Engineer: The target is an MSP domain-containing protein with this sequence: MGVELSMNPSRCDIGVAGGTKKYKLINHCDRMLAYKIIINPGSNYSVPENQLYGLIQIGYTAEIDITRKAGKPRPDKMIIQYASVGQDARDPKQSFTTGKPVGEITGETTVKLIAAE

The starting design is an 81-residue minibinder: MSLEELERLAALYMARYREQGLPIPSLVGLRVMAEYYGAKKGRREGEKAWRLVEKVRALIQTDEEKAQRYAQELESLVKAA

Modelled complex:
Amino acid sequence: MGVELSMNPSRCDIGVAGGTKKYKLINHCDRMLAYKIIINPGSNYSVPENQLYGLIQIGYTAEIDITRKAGKPRPDKMIIQYASVGQDARDPKQSFTTGKPVGEITGETTVKLIAAE
Amino acid sequence: MSLEELERLAALYMARYREQGLPIPSLVGLRVMAEYYGAKKGRREGEKAWRLVEKVRALIQTDEEKAQRYAQELESLVKAA
């Protein structure tokens, strides 16, 4: 089993004062990937609505913004579901309409959301 | 794939990750580099390169600094080839 999609930096360490940092999602596999970002409702963390889904070409990246509200640290996580798609795919949401990723290659990458001091 | 095509793709991937602001090439790029290196230097050297790719894969999500050092080692081999 390989690594299909990862985030760089691999840890989200936005401090307790809150803020926004940029992260890159990396497609490591030999297929274009669609992705979907899932964060628990009520989390101190958010990603802009227009970045919650995307397509990432072979060997390329997608940039996302993660914003943390100011506040006390509380362990949380972000799940990035992914599914391989054809090179002619245009709408990443189509890969997730059943509630699970649909494609020849599918999976999840889990990112720990840990506040830095 | 011909050696010339592998060389071109390896060069492309070595440039691409820098252009994208990444510290480490994608694993698909590192695999192309290892394949090129093996095609040019032979099976034993190719196996050495593939072990470096595996080390990056094993560390890229947990120890990015160490993963980067292994990726740099592979890139150095490819540039010297």
């Amino acid at each position: 089993m390989g690594v299909e999609l990862s985030m760089n930096p691999s840890r989200c360490d936005i401090g307790v004062a809150g803020g926004t940092k940029k992260y890159k999602l990396i497609n490591h596999c030999d297929r274009m990937l669609a992705y979907k970002i899932i964060i628990n409702p009520g989390s101190n963390y958010s990603v802009p609505e227009n970045q919650l889904y995307g397509l990432i070409q072979i060997g390329y990246t997608a940039e996302i913004d993660i914003t943390r509200k100011a506040g006390k640290p509380r362990p949380d996580k972000m799940i990035i579901q992914y599914a391989s798609v054809g090179q002619d795919a245009r709408d990443p949401k189509q890969s997730f309409t059943t509630g699970k990723p649909v494609g020849e290659i599918t999976g999840e990458t889990t990112v720990k959301l840990i506040a830095a001091e | 794939m011909s050696l010339e095509e592998l060389e071109r793709l390896a060069a492309l991937y070595m440039a691409r990750y820098r252009e994208q602001g990444l510290p480490i090439p994608s694993l698909v790029g590192l695999r192309v580099m290892a394949e090129y290196y093996g095609a040019k230097k032979g099976r034993r050297e190719g196996e050495k390169a593939w072990r470096l790719v595996e080390k990056v894969r094993a560390l890229i999500q947990t120890d990015e600094e160490k993963a980067q050092r292994y990726a740099q080692e592979l890139e150095s081999l490819v540039k010297a080839a």

Where do they meet?

Analyst: The binder covers several target strands and their adjoining loops. Its first helix meets target Tyr60, the following loop lies over target Ile26, and its second helix hydrogen-bonds to target His28. The third helix rests on target Val3, and the fourth reaches target Asn8 to Ser10. Every structure and every gain, loss or unchanged outcome here is computed rather than measured.

Engineer: What happens with isoleucine in place of Leu22 and histidine in place of Arg57 in the binder?

Analyst: Predicted affinity rises, and this design becomes the parent sequence, the basis for further substitutions. Loop residue Ile22 still lies against target Lys24, Ile26 and Thr61, and His57 in the third helix stays on target Val3. Binder Arg16 and Gln20 gain hydrogen bonds to the target backbone at Ile58 and Thr61, respectively. The first helix may sit better, but neither substitution can be credited alone.

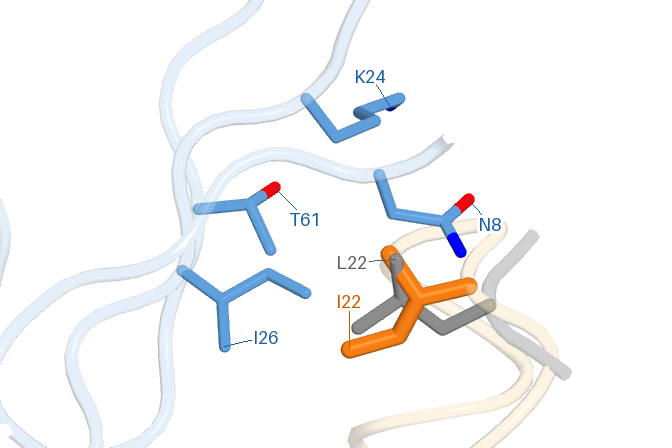
Isoleucine in place of Leu22 near target Asn8, Lys24, Ile26 and Thr61, with the old side chain gray, the new one orange and target residues blue. In every panel, a dashed line is a polar contact in that particular model; a bond that most other predictions lack is treated as absent in the text.

Engineer: What about serine in place of Ala80?

Analyst: Computed binding is about the same, so the parent sequence stays. Neither side chain at this fourth-helix position makes lasting contact with the target.

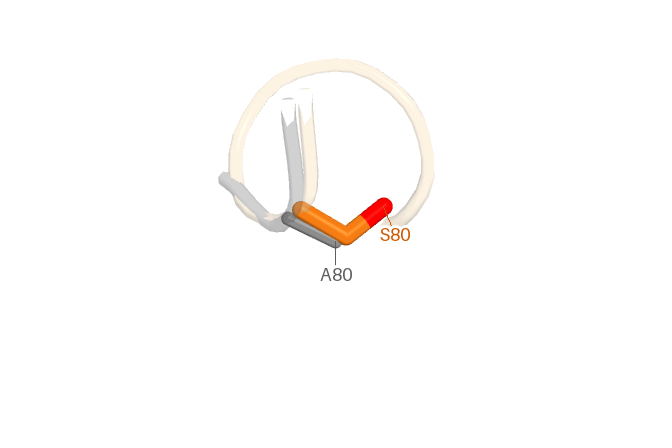
Serine in place of Ala80, with no target residue near enough to show.

Engineer: And serine in place of Tyr17, with alanine in place of both Ser26 and Ser76?

Analyst: That is a predicted gain, and all three carry forward. In the binder's loop, Ser26 only grazes the target, whereas Ala26 settles against target Gly59. Nearby, binder Val28 gains contact with target Cys29. A methyl group may suit this close approach better than a hydroxyl. Helical positions 17 and 76 have no lasting target contact, but they could contribute indirectly.

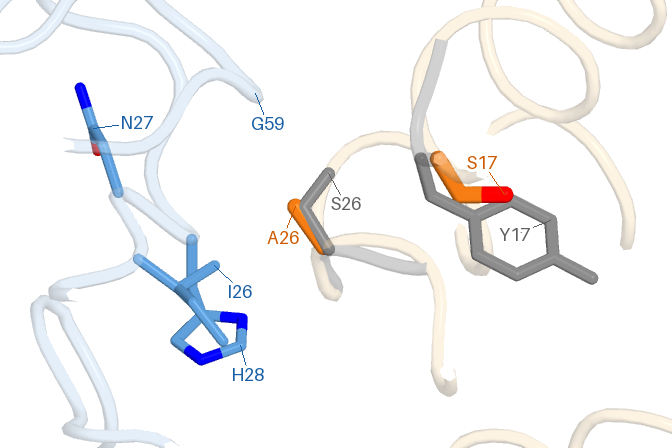
Alanine in place of Ser26 and serine in place of Tyr17, with target Ile26, Asn27, His28 and Gly59.

Engineer: How about leucine in place of Ile22, glutamine in place of Arg31 and alanine in place of Ile60?

Analyst: This design is expected to be a much weaker binder, and it cannot be placed reliably on the target. In the parent sequence, Arg31 of the second helix hydrogen-bonds to the backbone of target His28, which a shorter glutamine might not reach. Alanine also removes bulk from the third helix. Since the starting design accommodates Leu22, the other two substitutions seem likelier causes.

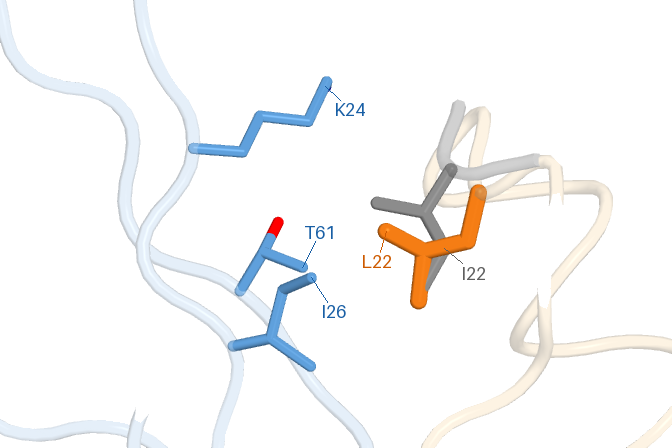
Leucine in place of Ile22 beside target Lys24, Ile26 and Thr61.

Engineer: What does glutamine in place of Leu27 do?

Analyst: Predicted affinity falls sharply. Leu27, in the second helix, touches target Val3 and His28. Glutamine keeps the His28 contact and the backbone hydrogen bond to it, but loses Val3. A polar amide is costly to remove from water, so this position probably prefers a nonpolar side chain.

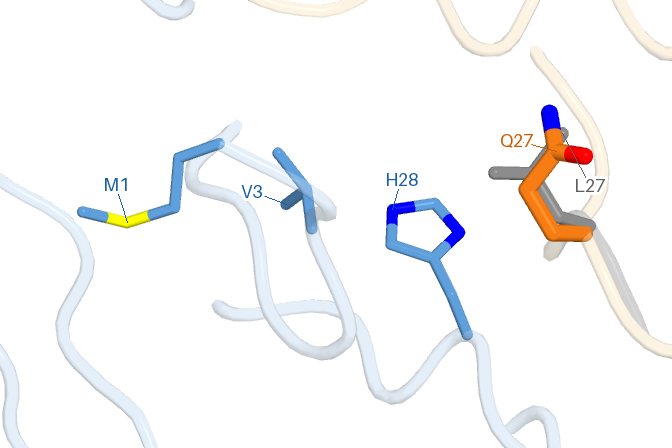
Glutamine in place of Leu27 near target Met1, Val3 and His28.

Engineer: And aspartate in place of Pro23, together with leucine in place of Ile60?

Analyst: Computed binding goes down. Pro23 in the binder's loop rests against target Asn8, and aspartate gives up that contact along with proline's rigidity. Leu60 makes fuller contact with target His28 than isoleucine does. The loop substitution is a plausible cause, though the two effects are not separated.

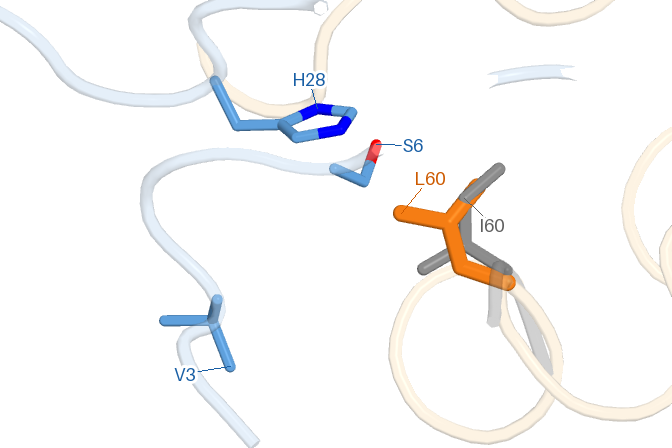
Leucine in place of Ile60 near target Val3, Ser6 and His28.

Engineer: What about isoleucine in place of Arg16 and threonine in place of Gln20?

Analyst: Predicted affinity holds roughly level, and neither is kept. Both first-helix positions still lie against target Tyr60, and Thr20 retains the backbone hydrogen bond to target Lys24. The hydrogen bonds to target Ile58 and Thr61 disappear, which suggests that covering the tyrosine ring matters more than those bonds.

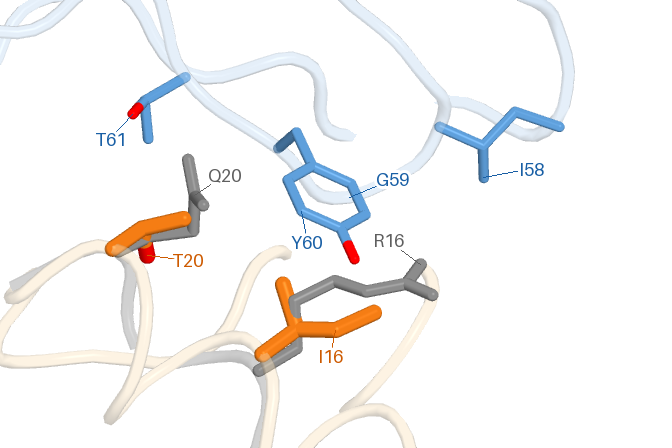
Threonine in place of Gln20 and isoleucine in place of Arg16, with target Ile58, Gly59, Tyr60 and Thr61.

Engineer: How does a design fare with histidine in place of Pro23 and tyrosine in place of both Ala26 and Glu64?

Analyst: It shows a large predicted loss, with no dependable placement on the target. In the parent sequence, Glu64 of the fourth helix hydrogen-bonds to target Asn8 and Ser10, a network that tyrosine is unlikely to reproduce. A ring at binder position 26 might also crowd target Gly59, and the loop loses its proline. Any of the three could be responsible.

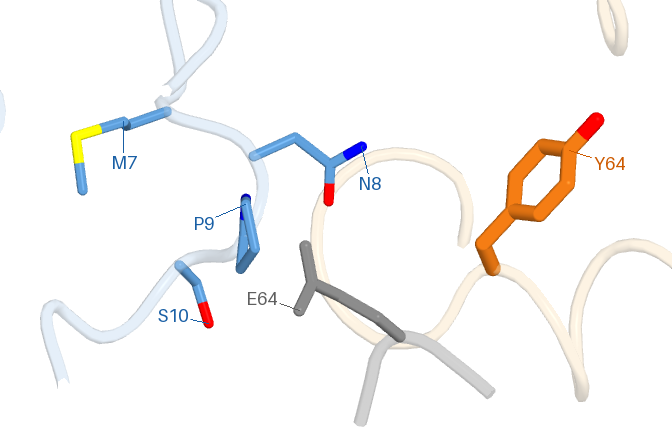
Tyrosine in place of Glu64 near target Met7, Asn8, Pro9 and Ser10.

Engineer: What follows from glutamine in place of Met1 on the binder?

Analyst: It is expected to be a stronger binder and becomes the parent sequence. Neither residue at this tip holds a target contact, so there is no direct explanation. Elsewhere, binder Tyr13 meets target Ile58, and target Glu4 gains a salt bridge from binder Arg31 and a hydrogen bond from binder His57. Meanwhile, binder Ile22, Ala26 and Val28 lose their packing against target Thr61, Gly59 and His28, respectively.

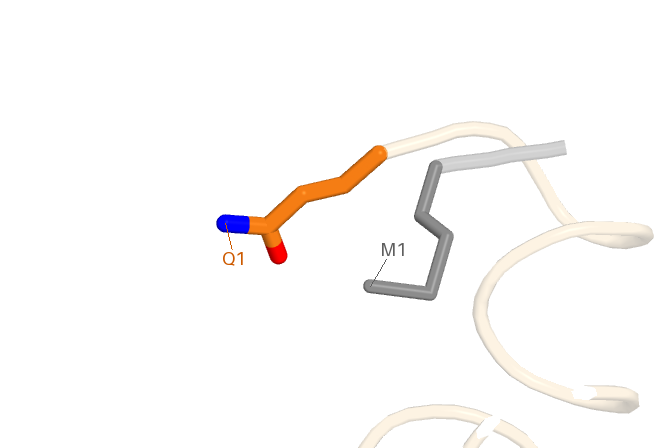
Glutamine in place of binder Met1, with no target residue close enough to draw.

Engineer: And tyrosine in place of Pro23?

Analyst: The result is a large predicted loss. Tyrosine still touches target Asn8, although binder His57 loses its hydrogen bond to target Glu4. Those contacts hardly explain so large a drop. Proline's restricted backbone may help shape the loop, which would also fit the earlier designs containing aspartate and histidine here.

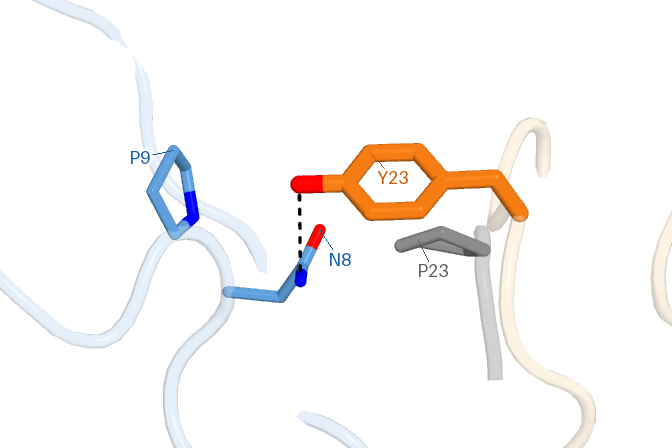
Tyrosine in place of Pro23 beside target Asn8 and Pro9.

Engineer: What about valine in place of Leu27?

Analyst: Computed binding is essentially unchanged, and leucine stays. Valine preserves both the packing and the backbone hydrogen bond with target His28. Set beside the glutamine result, this suggests that nonpolar character matters more here than exact length.

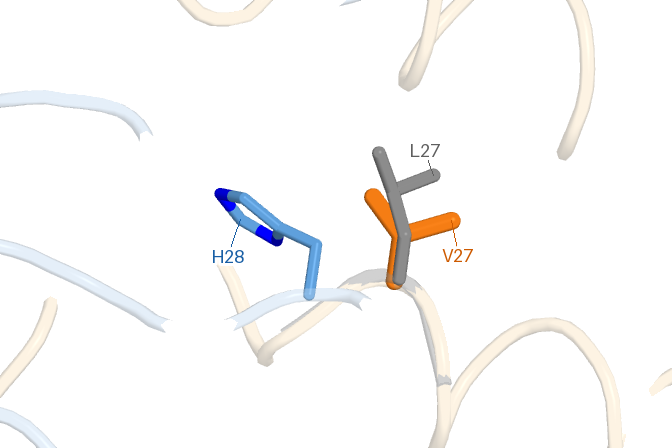
Valine in place of Leu27 beside target His28.

Engineer: What comes of asparagine in place of Gln20, alanine in place of Val28 and lysine in place of Arg31?

Analyst: Predicted affinity falls a long way. Asn20 keeps the backbone hydrogen bond to target Lys24 but no longer reaches target Tyr60 or Thr61. Val28 lies against target Cys29, Asp30 and Ile58 and shares a backbone hydrogen bond with target His28, whereas alanine only brushes the surface. Lys31 retains the positive charge, yet loses both the salt bridge to target Glu4 and the bond to His28. Each substitution keeps the general chemistry while shortening the side chain, so reach probably matters, though their shares of the loss are unknown.

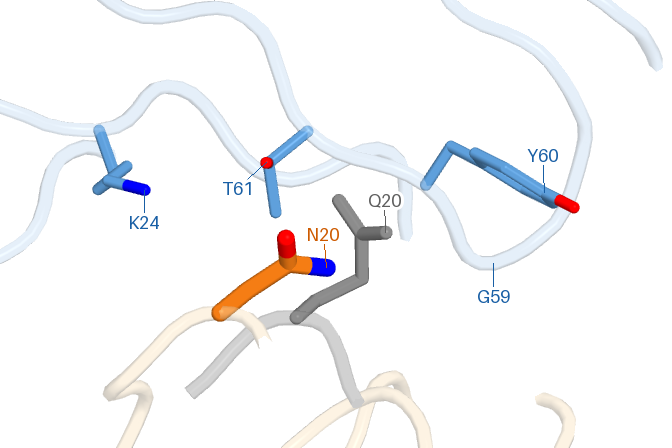
Asparagine in place of Gln20 near target Lys24, Gly59, Tyr60 and Thr61.

Engineer: And phenylalanine in place of Ile22?

Analyst: Computed binding goes down steeply. Isoleucine rests on target Ile26, while phenylalanine touches that residue and also target Asn8 and His28. The added contacts do not account for the drop. One possibility is that the rigid ring is too bulky for the space between the binder's loop and the target strands.

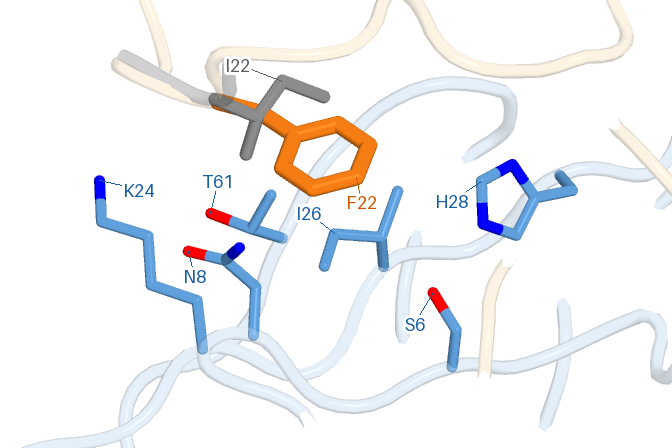
Phenylalanine in place of Ile22, with target Ser6, Asn8, Lys24, Ile26, His28 and Thr61.

Engineer: What if phenylalanine in place of Ile22 comes with threonine in place of Leu27 and serine in place of Val28?

Analyst: A far weaker binder is expected, and its position on the target is uncertain. Phenylalanine alone already gives a large predicted loss, so the other substitutions are hard to judge. Both put hydroxyl groups where the parent sequence has nonpolar side chains against target His28 and Ile58, which may add to the cost.

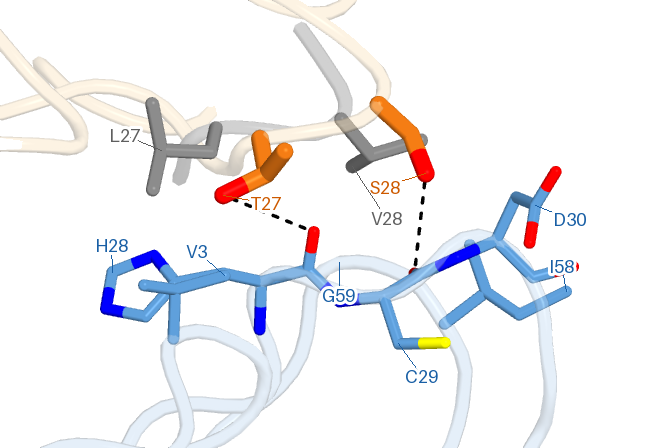
Serine in place of Val28 and threonine in place of Leu27, with target Val3, His28, Cys29, Asp30, Ile58 and Gly59.

Engineer: How about tyrosine in place of Gln61?

Analyst: That brings a large predicted loss. In the parent sequence, this third-helix glutamine lies against target Ser6 and Thr109 and hydrogen-bonds to the target backbone at Met7 and Ser10. Of these, tyrosine keeps only Ser6, and it bonds to the backbone of target Gly2 instead. Binder Arg31 also loses its links to target Glu4 and His28. A flexible amide that both donates and accepts hydrogen bonds seems to fit this stretch of backbone better than a bulky phenol.

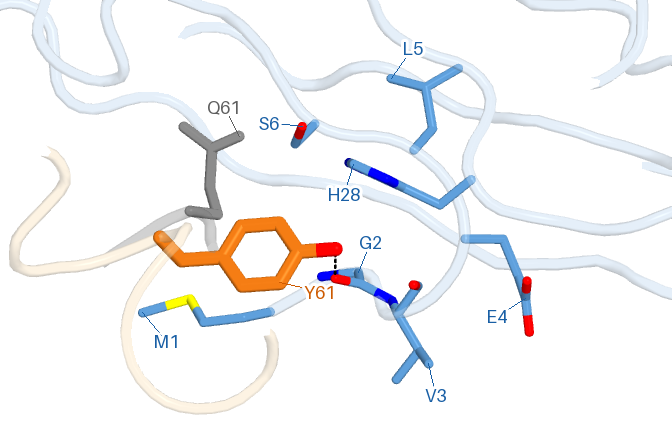
Tyrosine in place of Gln61, with target Met1 through Ser6 and His28.

Engineer: What does valine in place of Ile60 do?

Analyst: Predicted affinity falls. Ile60 now sits against target Ser6 and His28, and valine, one carbon smaller, touches target Val3 instead. Target Glu4 loses its bonds to binder Arg31 and His57. Isoleucine's size and shape may help seat the third helix.

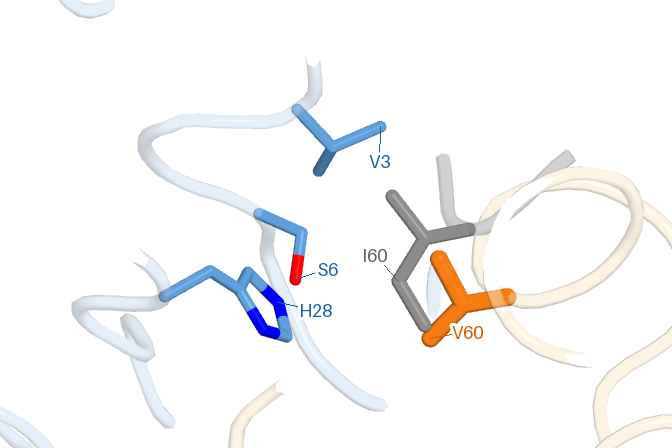
Valine in place of Ile60 near target Val3, Ser6 and His28.

Engineer: And glutamate in place of Gly21, glutamine in place of Val28 and methionine in place of Ile60?

Analyst: This design is expected to be a much weaker binder. Loop position 21 only skims target Lys24 with either residue, though glycine may allow a turn that glutamate resists. Gln28 keeps the backbone hydrogen bond with target His28 but loses target Cys29, and Met60 keeps His28 but loses target Ser6. Poorer packing and loop strain are both plausible, and no single substitution can be blamed.

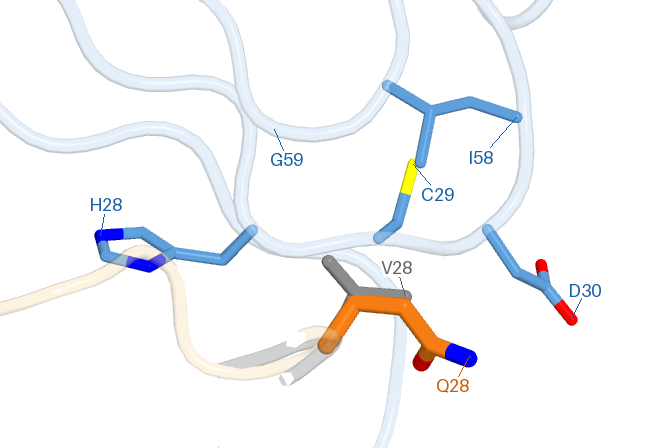
Glutamine in place of Val28 near target His28, Cys29, Asp30, Ile58 and Gly59.

Engineer: What about tyrosine in place of Gln20, aspartate in place of Val28 and valine in place of Gln61?

Analyst: Computed binding goes far down, and no reliable arrangement of the complex emerges. Judging from the parent sequence, aspartate would bring a negative charge close to target Asp30 and nonpolar Ile58. Valine cannot make the side-chain hydrogen bonds of binder Gln61, and tyrosine might crowd target Tyr60. These possible causes remain entangled.

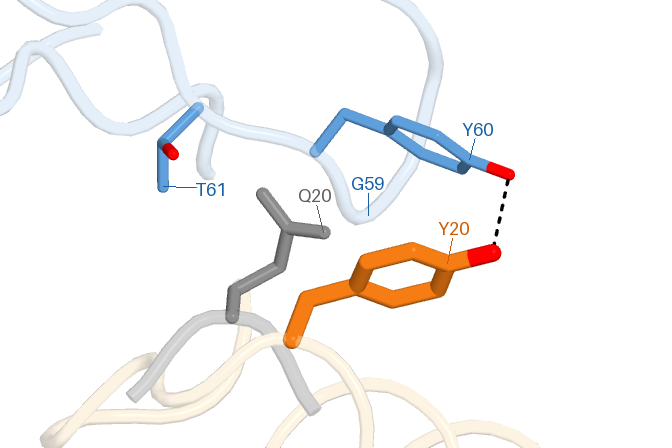
Tyrosine in place of Gln20 beside target Gly59, Tyr60 and Thr61.

Engineer: And arginine in place of Glu64?

Analyst: Predicted affinity falls sharply. Glutamate lies against target Pro9 and Ser10 and hydrogen-bonds to target Asn8 and to both the side chain and backbone of Ser10. Arginine makes only glancing contact there, and binder Pro23 loses touch with Asn8 as well. This target loop appears to need a hydrogen-bond acceptor, whereas arginine's side chain is a donor.

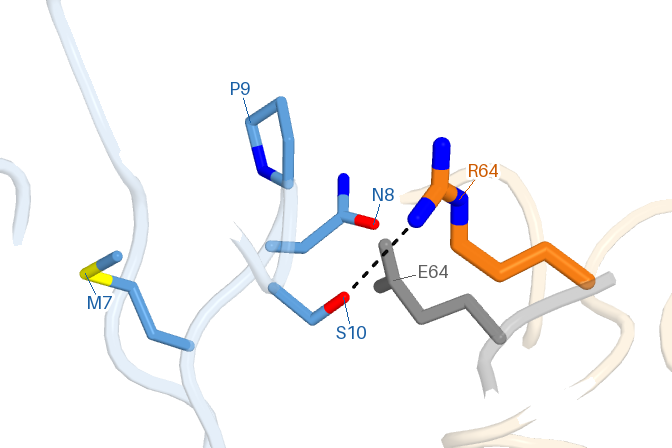
Arginine in place of Glu64 near target Met7, Asn8, Pro9 and Ser10.

Engineer: Which design is best overall?

Analyst: It is the one carrying Gln1, Ser17, Ile22, Ala26, His57 and Ala76. It is expected to be a far stronger binder than the starting design, and its interface is predicted with confidence.

Its sequence is: QSLEELERLAALYMARSREQGIPIPALVGLRVMAEYYGAKKGRREGEKAWRLVEKVHALIQTDEEKAQRYAQELEALVKAA

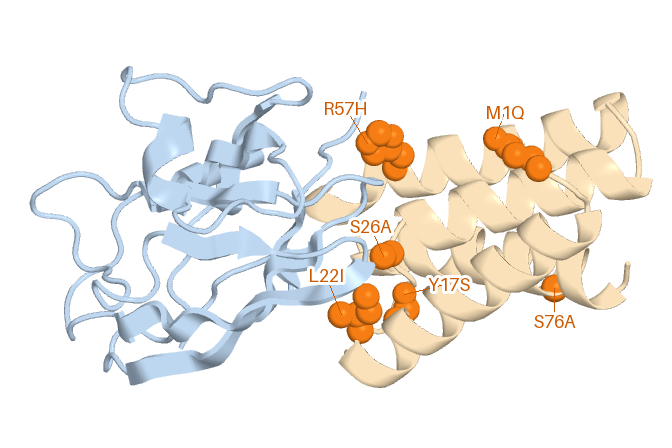
The whole final complex, with the target pale blue, the binder pale orange and the side chains that differ from the start as orange spheres.

Engineer: So what does this target want from a binder?

Analyst: The predictions favor medium-sized nonpolar side chains around target Ile26, His28 and Ile58. On the binder, that means isoleucine at 22 and 60, leucine or valine at 27, and valine at 28, with the second helix's backbone hydrogen-bonded to target His28. They also favor proline at 23 and, less certainly, a small residue at 26.

Around that center, they favor specific polar partners: binder Gln61 for the target backbone at Met7 and Ser10, binder Glu64 for target Asn8 and Ser10, and probably binder Arg31 for target Glu4 and His28. Binder positions 16 and 20 appear more tolerant, provided they still cover target Tyr60.

The clearest things to avoid in the binder are aromatic rings at 22, 23 and 61, a polar amide at 27, a smaller side chain at 60 and a reversed charge at 64. Small or polar replacements at 28 also look unfavorable in the predictions, though they appear only alongside other substitutions.